Target, a HIT domain-containing protein from Malassezia (possibly one domain of it): MTSHLLDRLKSHDDRRMPRGECVFCDIIERRQPAYIVAETDDVIAFLDVLPIRAGHTLVVPKSHVKSISDLSPKQSASLMLNVVSVARTMEKAFGITGLQVAANQEYAQAVDHVHFHIVPAPLPSGSSSPLEKYNTQGTLQLMGRRDELGDEEGEDLANRMRTATGTLAKL

Starting binder, a nanobody: QVQLVETGGGLVQPGGSLRLSCTASGFTVSKFTSTWYRQAPGKQRELVAVIRPESGSTNYTDSVRGRFTISRDNTKNMVYLQMNSLKPEDTAVYYCNVLSPLSWGQGTQVTVSS

Predicted complex (target, then binder):
């Protein structure tokens, strides 16, 4: 028996996909577990299960919208306010100042529901951050590059990708 | 760490009232959507009531609307379910849930019987 109670709280702009059709909608509707770290009426944030680095967090609008360019102004404002709020929380909780914020549209978008990645930067040597005990390596590959890739860099990055599994340890 | 403990169940006659409490520890309960679920013998667990974190807006399954009220006390970090005009069909184990559908406590038994 599927509960419709959370669905019935929907406003005109609160679209949800049925069970099994969107993992983020399932998390929002509590059909699927997640490490939820923040929530408002319109936005939810939870830890990524395949984190690029420890603390990798997703910030997701509760309404099911596939592409960033399809967000309404109201959705966009609420989402970005919460991206900023989560970033500040991460700085305080983990004692860090470096992080990346990224979202993908179609290209490299694994889930067809808008989500922002907030990824802590690699920790400096001797860090007292709580993240230090989970010591991981990785580069966020969801963000585009601003400058053209040089030949030497291209060779190095391709080699690094081929030797890495491309998968971080699961939680 | 993170725990939710339900209390306040009991045996009550039809038409009676009970107030269920959910005590949260390890996080601030008012910052997340809070829900009450129930499971009657031989039936699937069903969502009963919900309260949103920011607005505090509420909603209820049709069979309890007008009789049950979900609320919270932020100073005690608690969620409540006030149940009035109880019917035998309300007999179930009641669970609160806030963060994860995988972590269910023991719940609190509500039995409505003559």
């Amino acid at each position: 028996m599927t509960s419709h109670l959370l669905d019935r709280l929907k406003s005109h702009d609160d679209r949800r996909m049925p069970r099994g059709e969107c993992v983020f909608c399932d998390i929002i509707e509590r059909r699927q577990p997640a490490y939820i770290v923040a929530e408002t009426d319109d936005v939810i944030a939870f830890l990524d299960v395949l984190p690029i680095r420890a603390g990798h967090t997703l910030v997701v609008p509760k309404s099911h919208v596939k592409s960033i360019s399809d967000l309404s102004p109201k959705q966009s404002a609420s989402l970005m306010l919460n991206v900023v709020s989560v970033a500040r929380t991460m700085e305080k909780a983990f004692g860090i100042t470096g992080l990346q914020v990224a979202a993908n549209q179609e290209y490299a978008q694994a889930v067809d529901h808008v989500h922002f990645h907030i990824v802590p930067a690699p920790l400096p040597s001797g860090s007292s951050s709580p993240l230090e005990k989970y010591n991981t390596q990785g580069t966020l590959q969801l963000m585009g590059r601003r400058d053209e890739l040089g030949d030497e860099e291209g060779e190095d990055l391709a080699n690094r990708m081929r030797t890495a599994t491309g998968t971080l340890a699961k939680l | 760490q993170v725990q939710l403990v339900e209390t306040g169940g009991g045996l009550v006659q039809p038409g009676g009232s009970l107030r269920l409490s959910c005590t949260a520890s390890g996080f601030t309960v008012s910052k997340f959507t809070s829900t009450w679920y129930r499971q009657a013998p031989g039936k699937q667990r069903e969502l009963v009531a919900v309260i949103r974190p920011e607005s505090g807006s509420t909603n209820y399954t049709d069979s309890v609307r007008g009789r049950f009220t979900i609320s919270r006390d932020n100073t005690k970090n608690m969620v409540y379910l006030q149940m009035n005009s109880l019917k035998p069909e309300d007999t179930a184990v009641y669970y609160c849930n806030v963060l994860s559908p995988l972590s269910w406590g023991q719940g609190t038994q509500v039995t409505v019987s003559s």

The site centres on the target's short Val37–Glu39 strand and the loops on either side, from Arg30 to Asp41. At the start, the binder's CDR1 lies against the strand, CDR2 reaches Glu39, Thr40 and Asp41, and CDR3 meets Arg30, Gln32 and Pro33. CDR2 and the framework also touch a target helix carrying Leu5, Leu6 and Leu9. Numbering is sequential along each chain and follows no antibody scheme.

However plausible they look, all structures and binding effects here are computed, not measured. Each variant is made from the working design, the best so far, and compared with it.

P53D is predicted to make the binder far less sticky toward the target. The binder's Pro53, in CDR2, packs against the target's Glu39 and Thr40, and with Asp in its place the model cannot settle on a pose. Proline restrains the loop and offers a small nonpolar surface. Asp probably gives up both benefits, besides bringing a negative charge to an acidic patch.

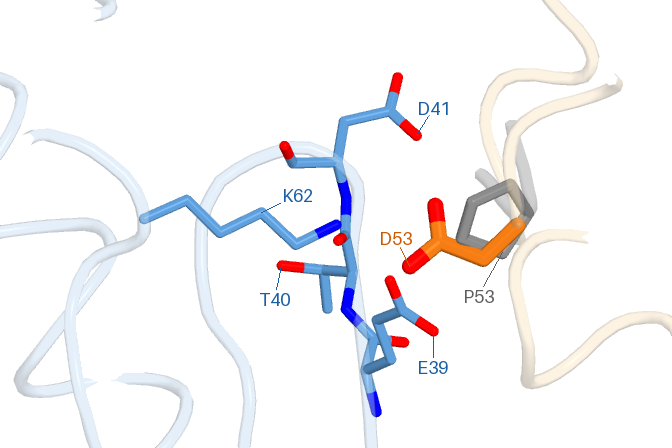
P53D overlaid on the earlier pose near target Glu39, Thr40, Asp41 and Lys62, with the old side chain gray, the new one orange and target residues blue. In every panel, a dashed line is a polar contact in that particular model; the discussion ignores those that don't recur across predictions.

Next to the working design, the E54T variant is predicted to bind worse. Glu54 in CDR2 packs on the target's Thr40 and hydrogen bonds with Asp41, through the backbone of each residue. Thr removes a clash of like charges with Asp41, yet the variant has no reliable placement. The reach of Glu may be worth more than the repulsion costs.

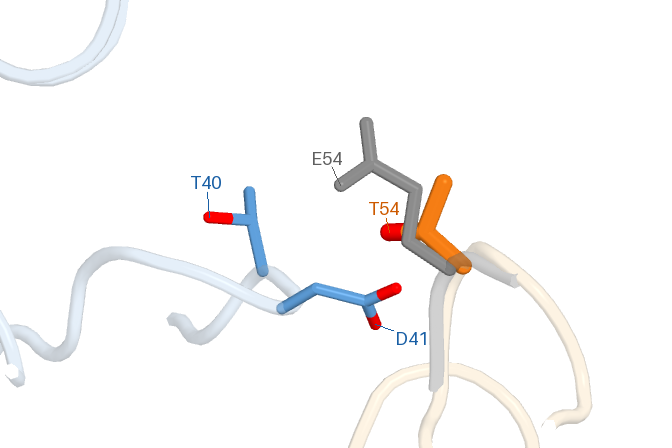
E54T overlaid on the earlier pose, beside target Thr40 and Asp41.

With K31P, predicted binding weakens. Lys31 in CDR1 only grazes the target's Glu39, as does Pro, but the binder shifts. Its Ser100 gains packing on target Pro33 and Ala34, and its Leu102 on Tyr35. Meanwhile binder Val50, Arg52 and Pro101 lose their contacts with Leu6, Leu9 and Arg30, respectively. Proline's backbone constraint may reshape CDR1 and so act at a distance.

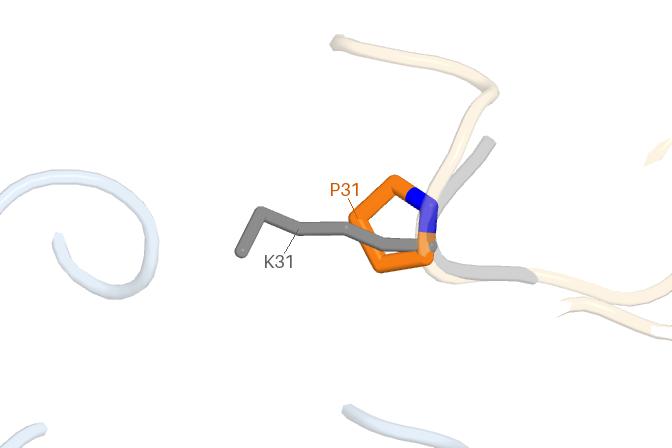
K31P with the old binder overlaid on the new pose, and no target residue near enough to draw.

The F32N mutant should bind much less avidly than the working design. Phe32 in CDR1 rests on the target's Ile36, Val37 and Ala38, and the Asn variant yields no trustworthy complex. A small polar amide is probably a poor substitute for a broad ring on this nonpolar stretch.

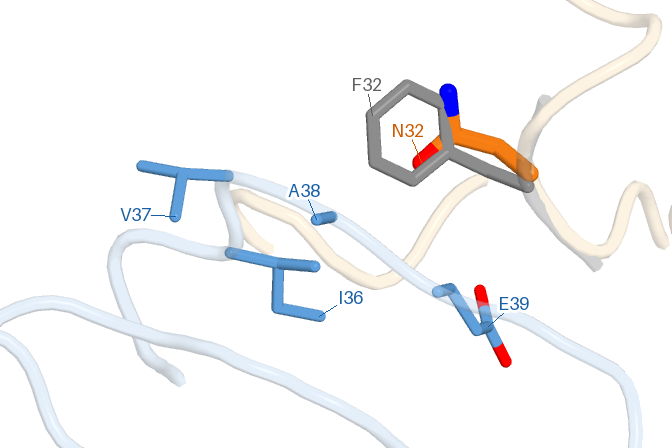
F32N overlaid on the earlier pose, with target Ile36, Val37, Ala38 and Glu39.

The predicted verdict on P53N is much weaker binding. The binder gives up the proline that packs on target Glu39 and Thr40, and again no pose is dependable. Asn is about the size of Asp but neutral, so charge alone cannot explain the P53D result. Loss of the ring's shape and rigidity fits both variants.

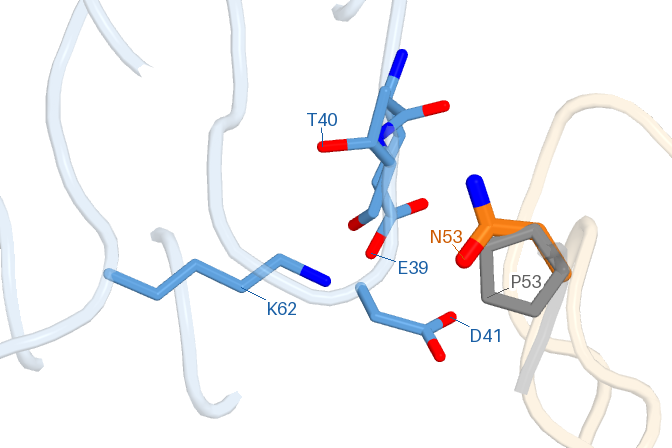
P53N overlaid on the earlier pose, near target Glu39, Thr40, Asp41 and Lys62.

E54N leaves the modelled binder far less sticky. Asn can form hydrogen bonds, but the variant finds no convincing arrangement to replace the one Glu54 has with target Thr40 and Asp41. Both Asn and Thr are shorter than Glu and uncharged, which suggests that this position needs length, a carboxylate or both.

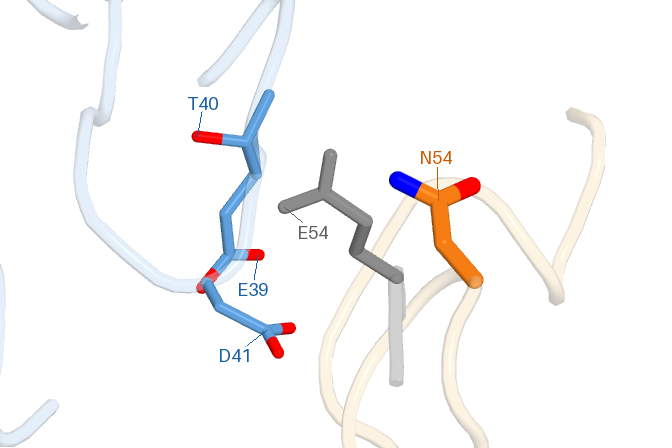
E54N overlaid on the earlier pose, with target Glu39, Thr40 and Asp41.

Compared with the working design, the N59D variant is expected to bind far worse. Asn59 in CDR2 packs on Leu9 of the target helix, and with Asp the binder's position becomes uncertain. The two side chains are almost the same shape, so the likely cost is holding a charge against a leucine, where it has less access to water.

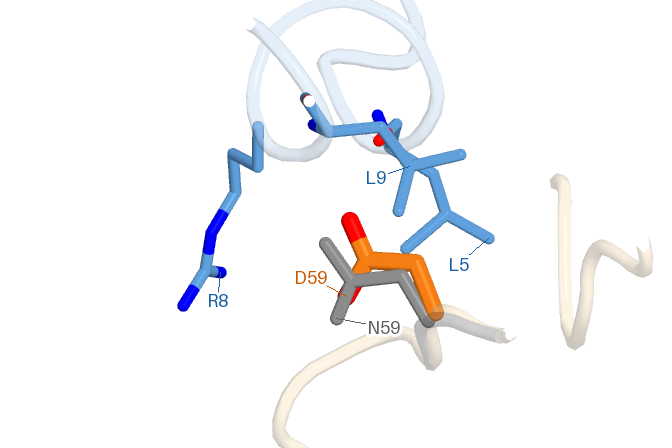
N59D overlaid on the earlier pose, beside target Leu5, Arg8 and Leu9.

With S55N, computed binding drops sharply. Ser55 in CDR2 hydrogen bonds to the target's Asp41 through both its backbone and its hydroxyl, while the Asn variant cannot be placed with confidence. A short hydroxyl lets side chain and backbone meet the same partner, and the larger amide probably upsets that geometry.

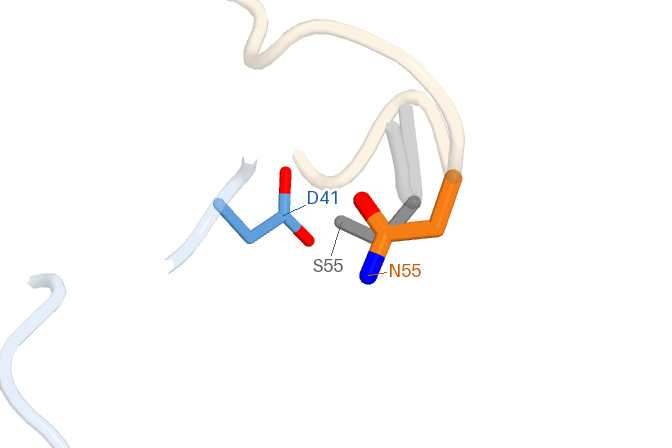
S55N overlaid on the earlier pose, next to target Asp41.

The K31F mutant should bind more avidly than the working design. Where Lys31 merely brushes the target's Glu39, Phe packs on Thr165, near the target's C-terminus. Binder Leu47 and Val50 lose their contacts with target Leu5 and Leu6, respectively. The ring plausibly gives the edge of CDR1 a firmer resting surface than a flexible, charged lysine does. K31F joins the working design.

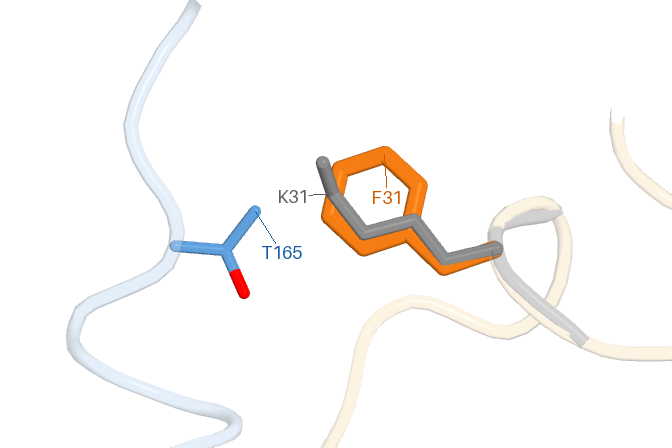
K31F beside target Thr165, with the old binder overlaid on the new pose.

For F32L, the prediction is much poorer binding. In the working design, Phe32 now packs on the target's Arg162 as well as Ile36, Val37 and Ala38. Leu keeps the position hydrophobic, but no credible pose emerges. Taken with F32N, this suggests that the size and flat face of the ring matter, and that being nonpolar is not enough.

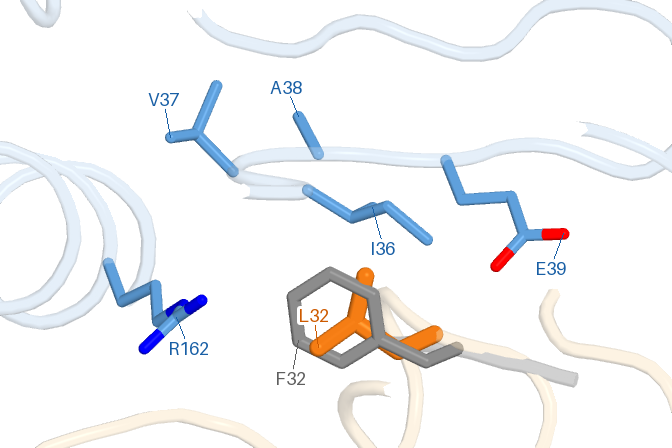
F32L with target Ile36, Val37, Ala38, Glu39 and Arg162.

P101G makes the binder less sticky in the model. Pro101 in CDR3 packs on the target's Arg30, Gln32 and Pro33, whereas Gly only skims Pro33. The pose shifts: binder Tyr37 gains a hydrogen bond to the backbone of target Glu29, Arg52 a salt bridge with Asp14, and Ser100 packing on Pro33. Binder Leu47 and Asn59 come away from Leu6 and Leu9. The gains apparently do not repay the lost packing and a more flexible CDR3.

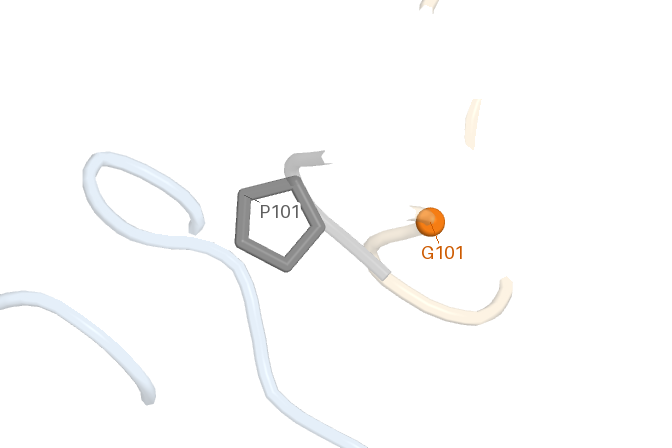
P101G with the old binder overlaid on the new pose, and no target residue within drawing range.

Against the working design, the S100A variant is predicted to bind better. Ser100 in CDR3 has only glancing contact with the target's Pro33. Ala packs on Pro33 and Ile36 and forms a backbone-to-backbone hydrogen bond with Ala34. Dropping the hydroxyl probably lets the loop sit closer to these nonpolar residues.

The binder also moves. Its Thr33 gains hydrogen bonds to target Arg30 and Lys62, and its Tyr37 to the backbone of Glu29. Binder Phe31 loses its packing on Thr165, and Pro101 its packing on Arg30 and Gln32. S100A is carried forward alongside K31F.

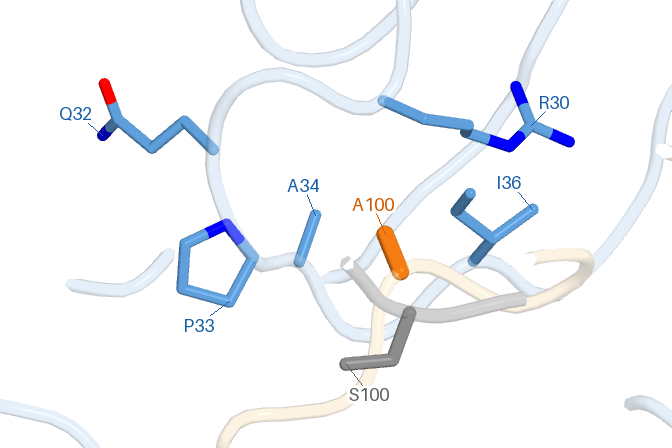
S100A with target Arg30, Gln32, Pro33, Ala34 and Ile36.

With L99Y, predicted binding falls steeply. Leu99 in CDR3 packs on the target's Arg162, and Tyr does too, but the binder is displaced. Its Val2, Gly26 and Phe27 pick up contacts with target Asn159, Thr163 and Arg162. Its Thr33 loses the hydrogen bonds to Arg30 and Lys62, and Tyr37 the one to Glu29. The bulkier ring seems to push the binder toward the target's C-terminal end at the expense of the central site.

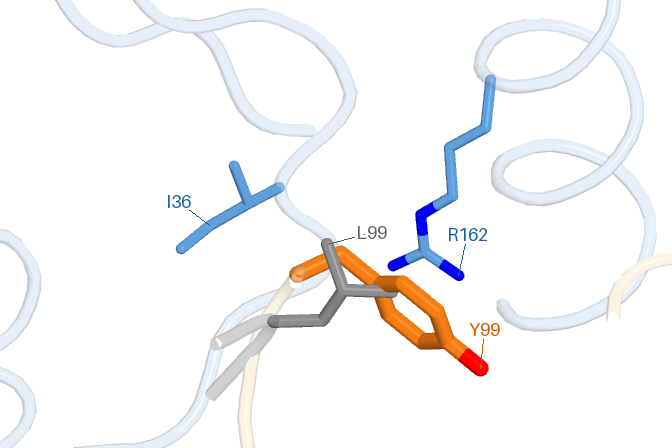
L99Y beside target Ile36 and Arg162.

The F31N mutant should bind far less avidly than the working design. Phe31 now only brushes the target's Glu39 and Gly166, and Asn lightly touches these and Thr165. The losses lie elsewhere: binder Thr33 no longer bonds to Lys62, and Ala100 loses its bond to Ala34 and its packing on Ile36. The contacts at position 31 do not explain so large an effect. Since Phe outperforms both Lys and Asn, and Pro trails Lys, a large ring may help to seat CDR1.

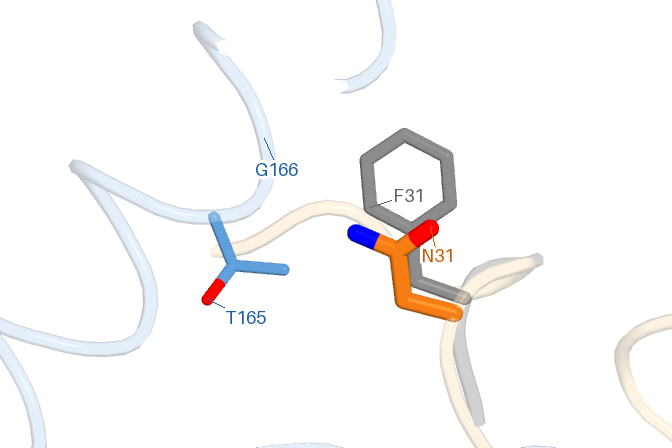
F31N beside target Thr165 and Gly166.

The computed verdict on R52V is much worse binding. Arg52 in CDR2 packs on the target's Asp41 and sits near the like charge of Lys10. Val removes that repulsion, but the model gives no firm pose. A short, branched side chain probably cannot reach Asp41, and the change also takes a positive charge from a region where binder Glu54 faces an acidic residue.

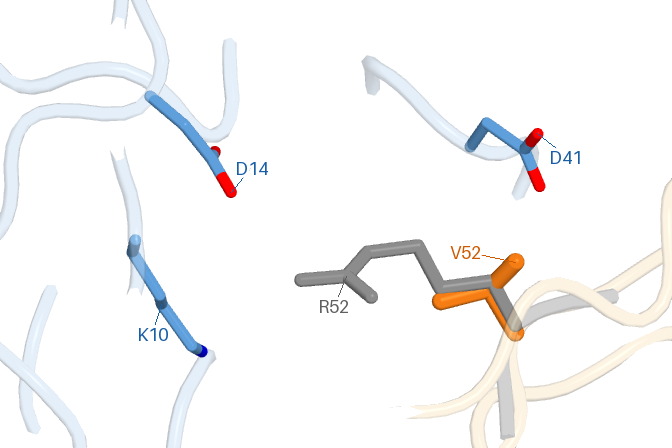
R52V overlaid on the earlier pose, with target Lys10, Asp14 and Asp41.

T33G is predicted to leave the binder much less sticky. Thr33 in CDR1 hydrogen bonds to the target's Arg30 and Glu39 through its backbone, and to Glu39 and Lys62 through its hydroxyl. With Gly, no well-defined complex is found. Gly has no hydroxyl, and its flexibility probably loosens the backbone bonds as well.

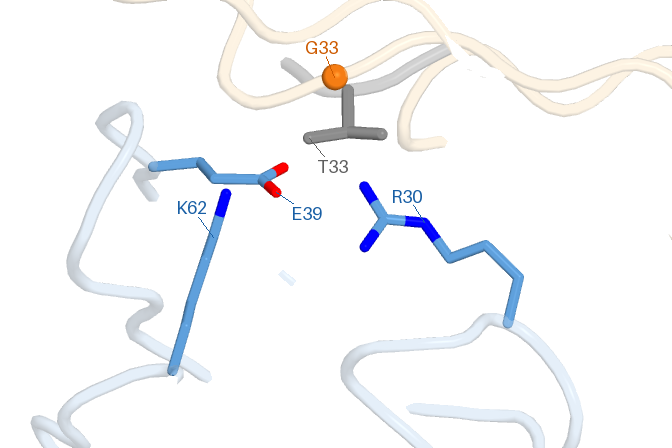
T33G overlaid on the earlier pose, with target Arg30, Glu39 and Lys62.

The best design overall carries K31F and S100A. Its interface is modelled with confidence, and it is predicted to bind far better than the starting nanobody.

Final sequence: QVQLVETGGGLVQPGGSLRLSCTASGFTVSFFTSTWYRQAPGKQRELVAVIRPESGSTNYTDSVRGRFTISRDNTKNMVYLQMNSLKPEDTAVYYCNVLAPLSWGQGTQVTVSS

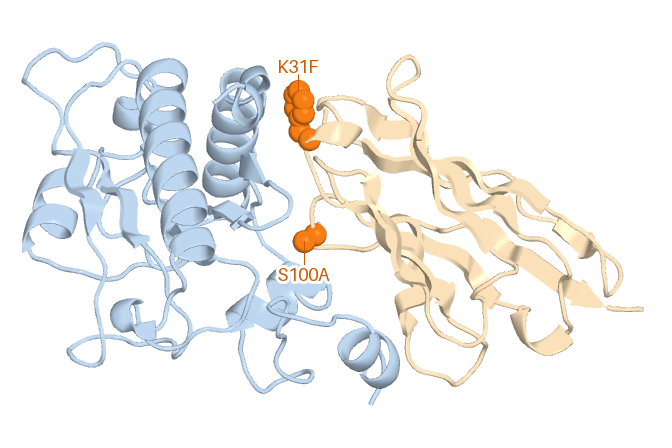
The final complex, with the target pale blue, the binder pale orange and the side chains that differ from the start as orange spheres.

The predictions favor a binder that covers the target's nonpolar Pro33–Ala38 stretch and hydrogen bonds to the polar residues around it. In CDR1, that means Phe32 on Ile36–Ala38 and Arg162, a Thr33 hydroxyl for Glu39 and Lys62, and a large ring at position 31, whose role may be indirect. In CDR3, they favor a small nonpolar Ala100 against Pro33 and Ile36, and Leu99 against Arg162. Pro101 is preferred to Gly, though that comparison precedes the shift caused by S100A.

In CDR2, every change tried lowers predicted binding. The target's Glu39–Asp41 patch is best served by a long Arg52, a rigid Pro53, Glu54 and a small hydroxyl at Ser55, while position 59 does better as neutral Asn than as Asp.

The predictions argue against shrinking Phe32, putting Pro or Asn at 31, enlarging Leu99 to Tyr, or placing Gly at 33 or 101. They also caution against replacing Arg52 or Glu54 just because each sits near a like charge, since the shorter, neutral substitutes tried all fare worse.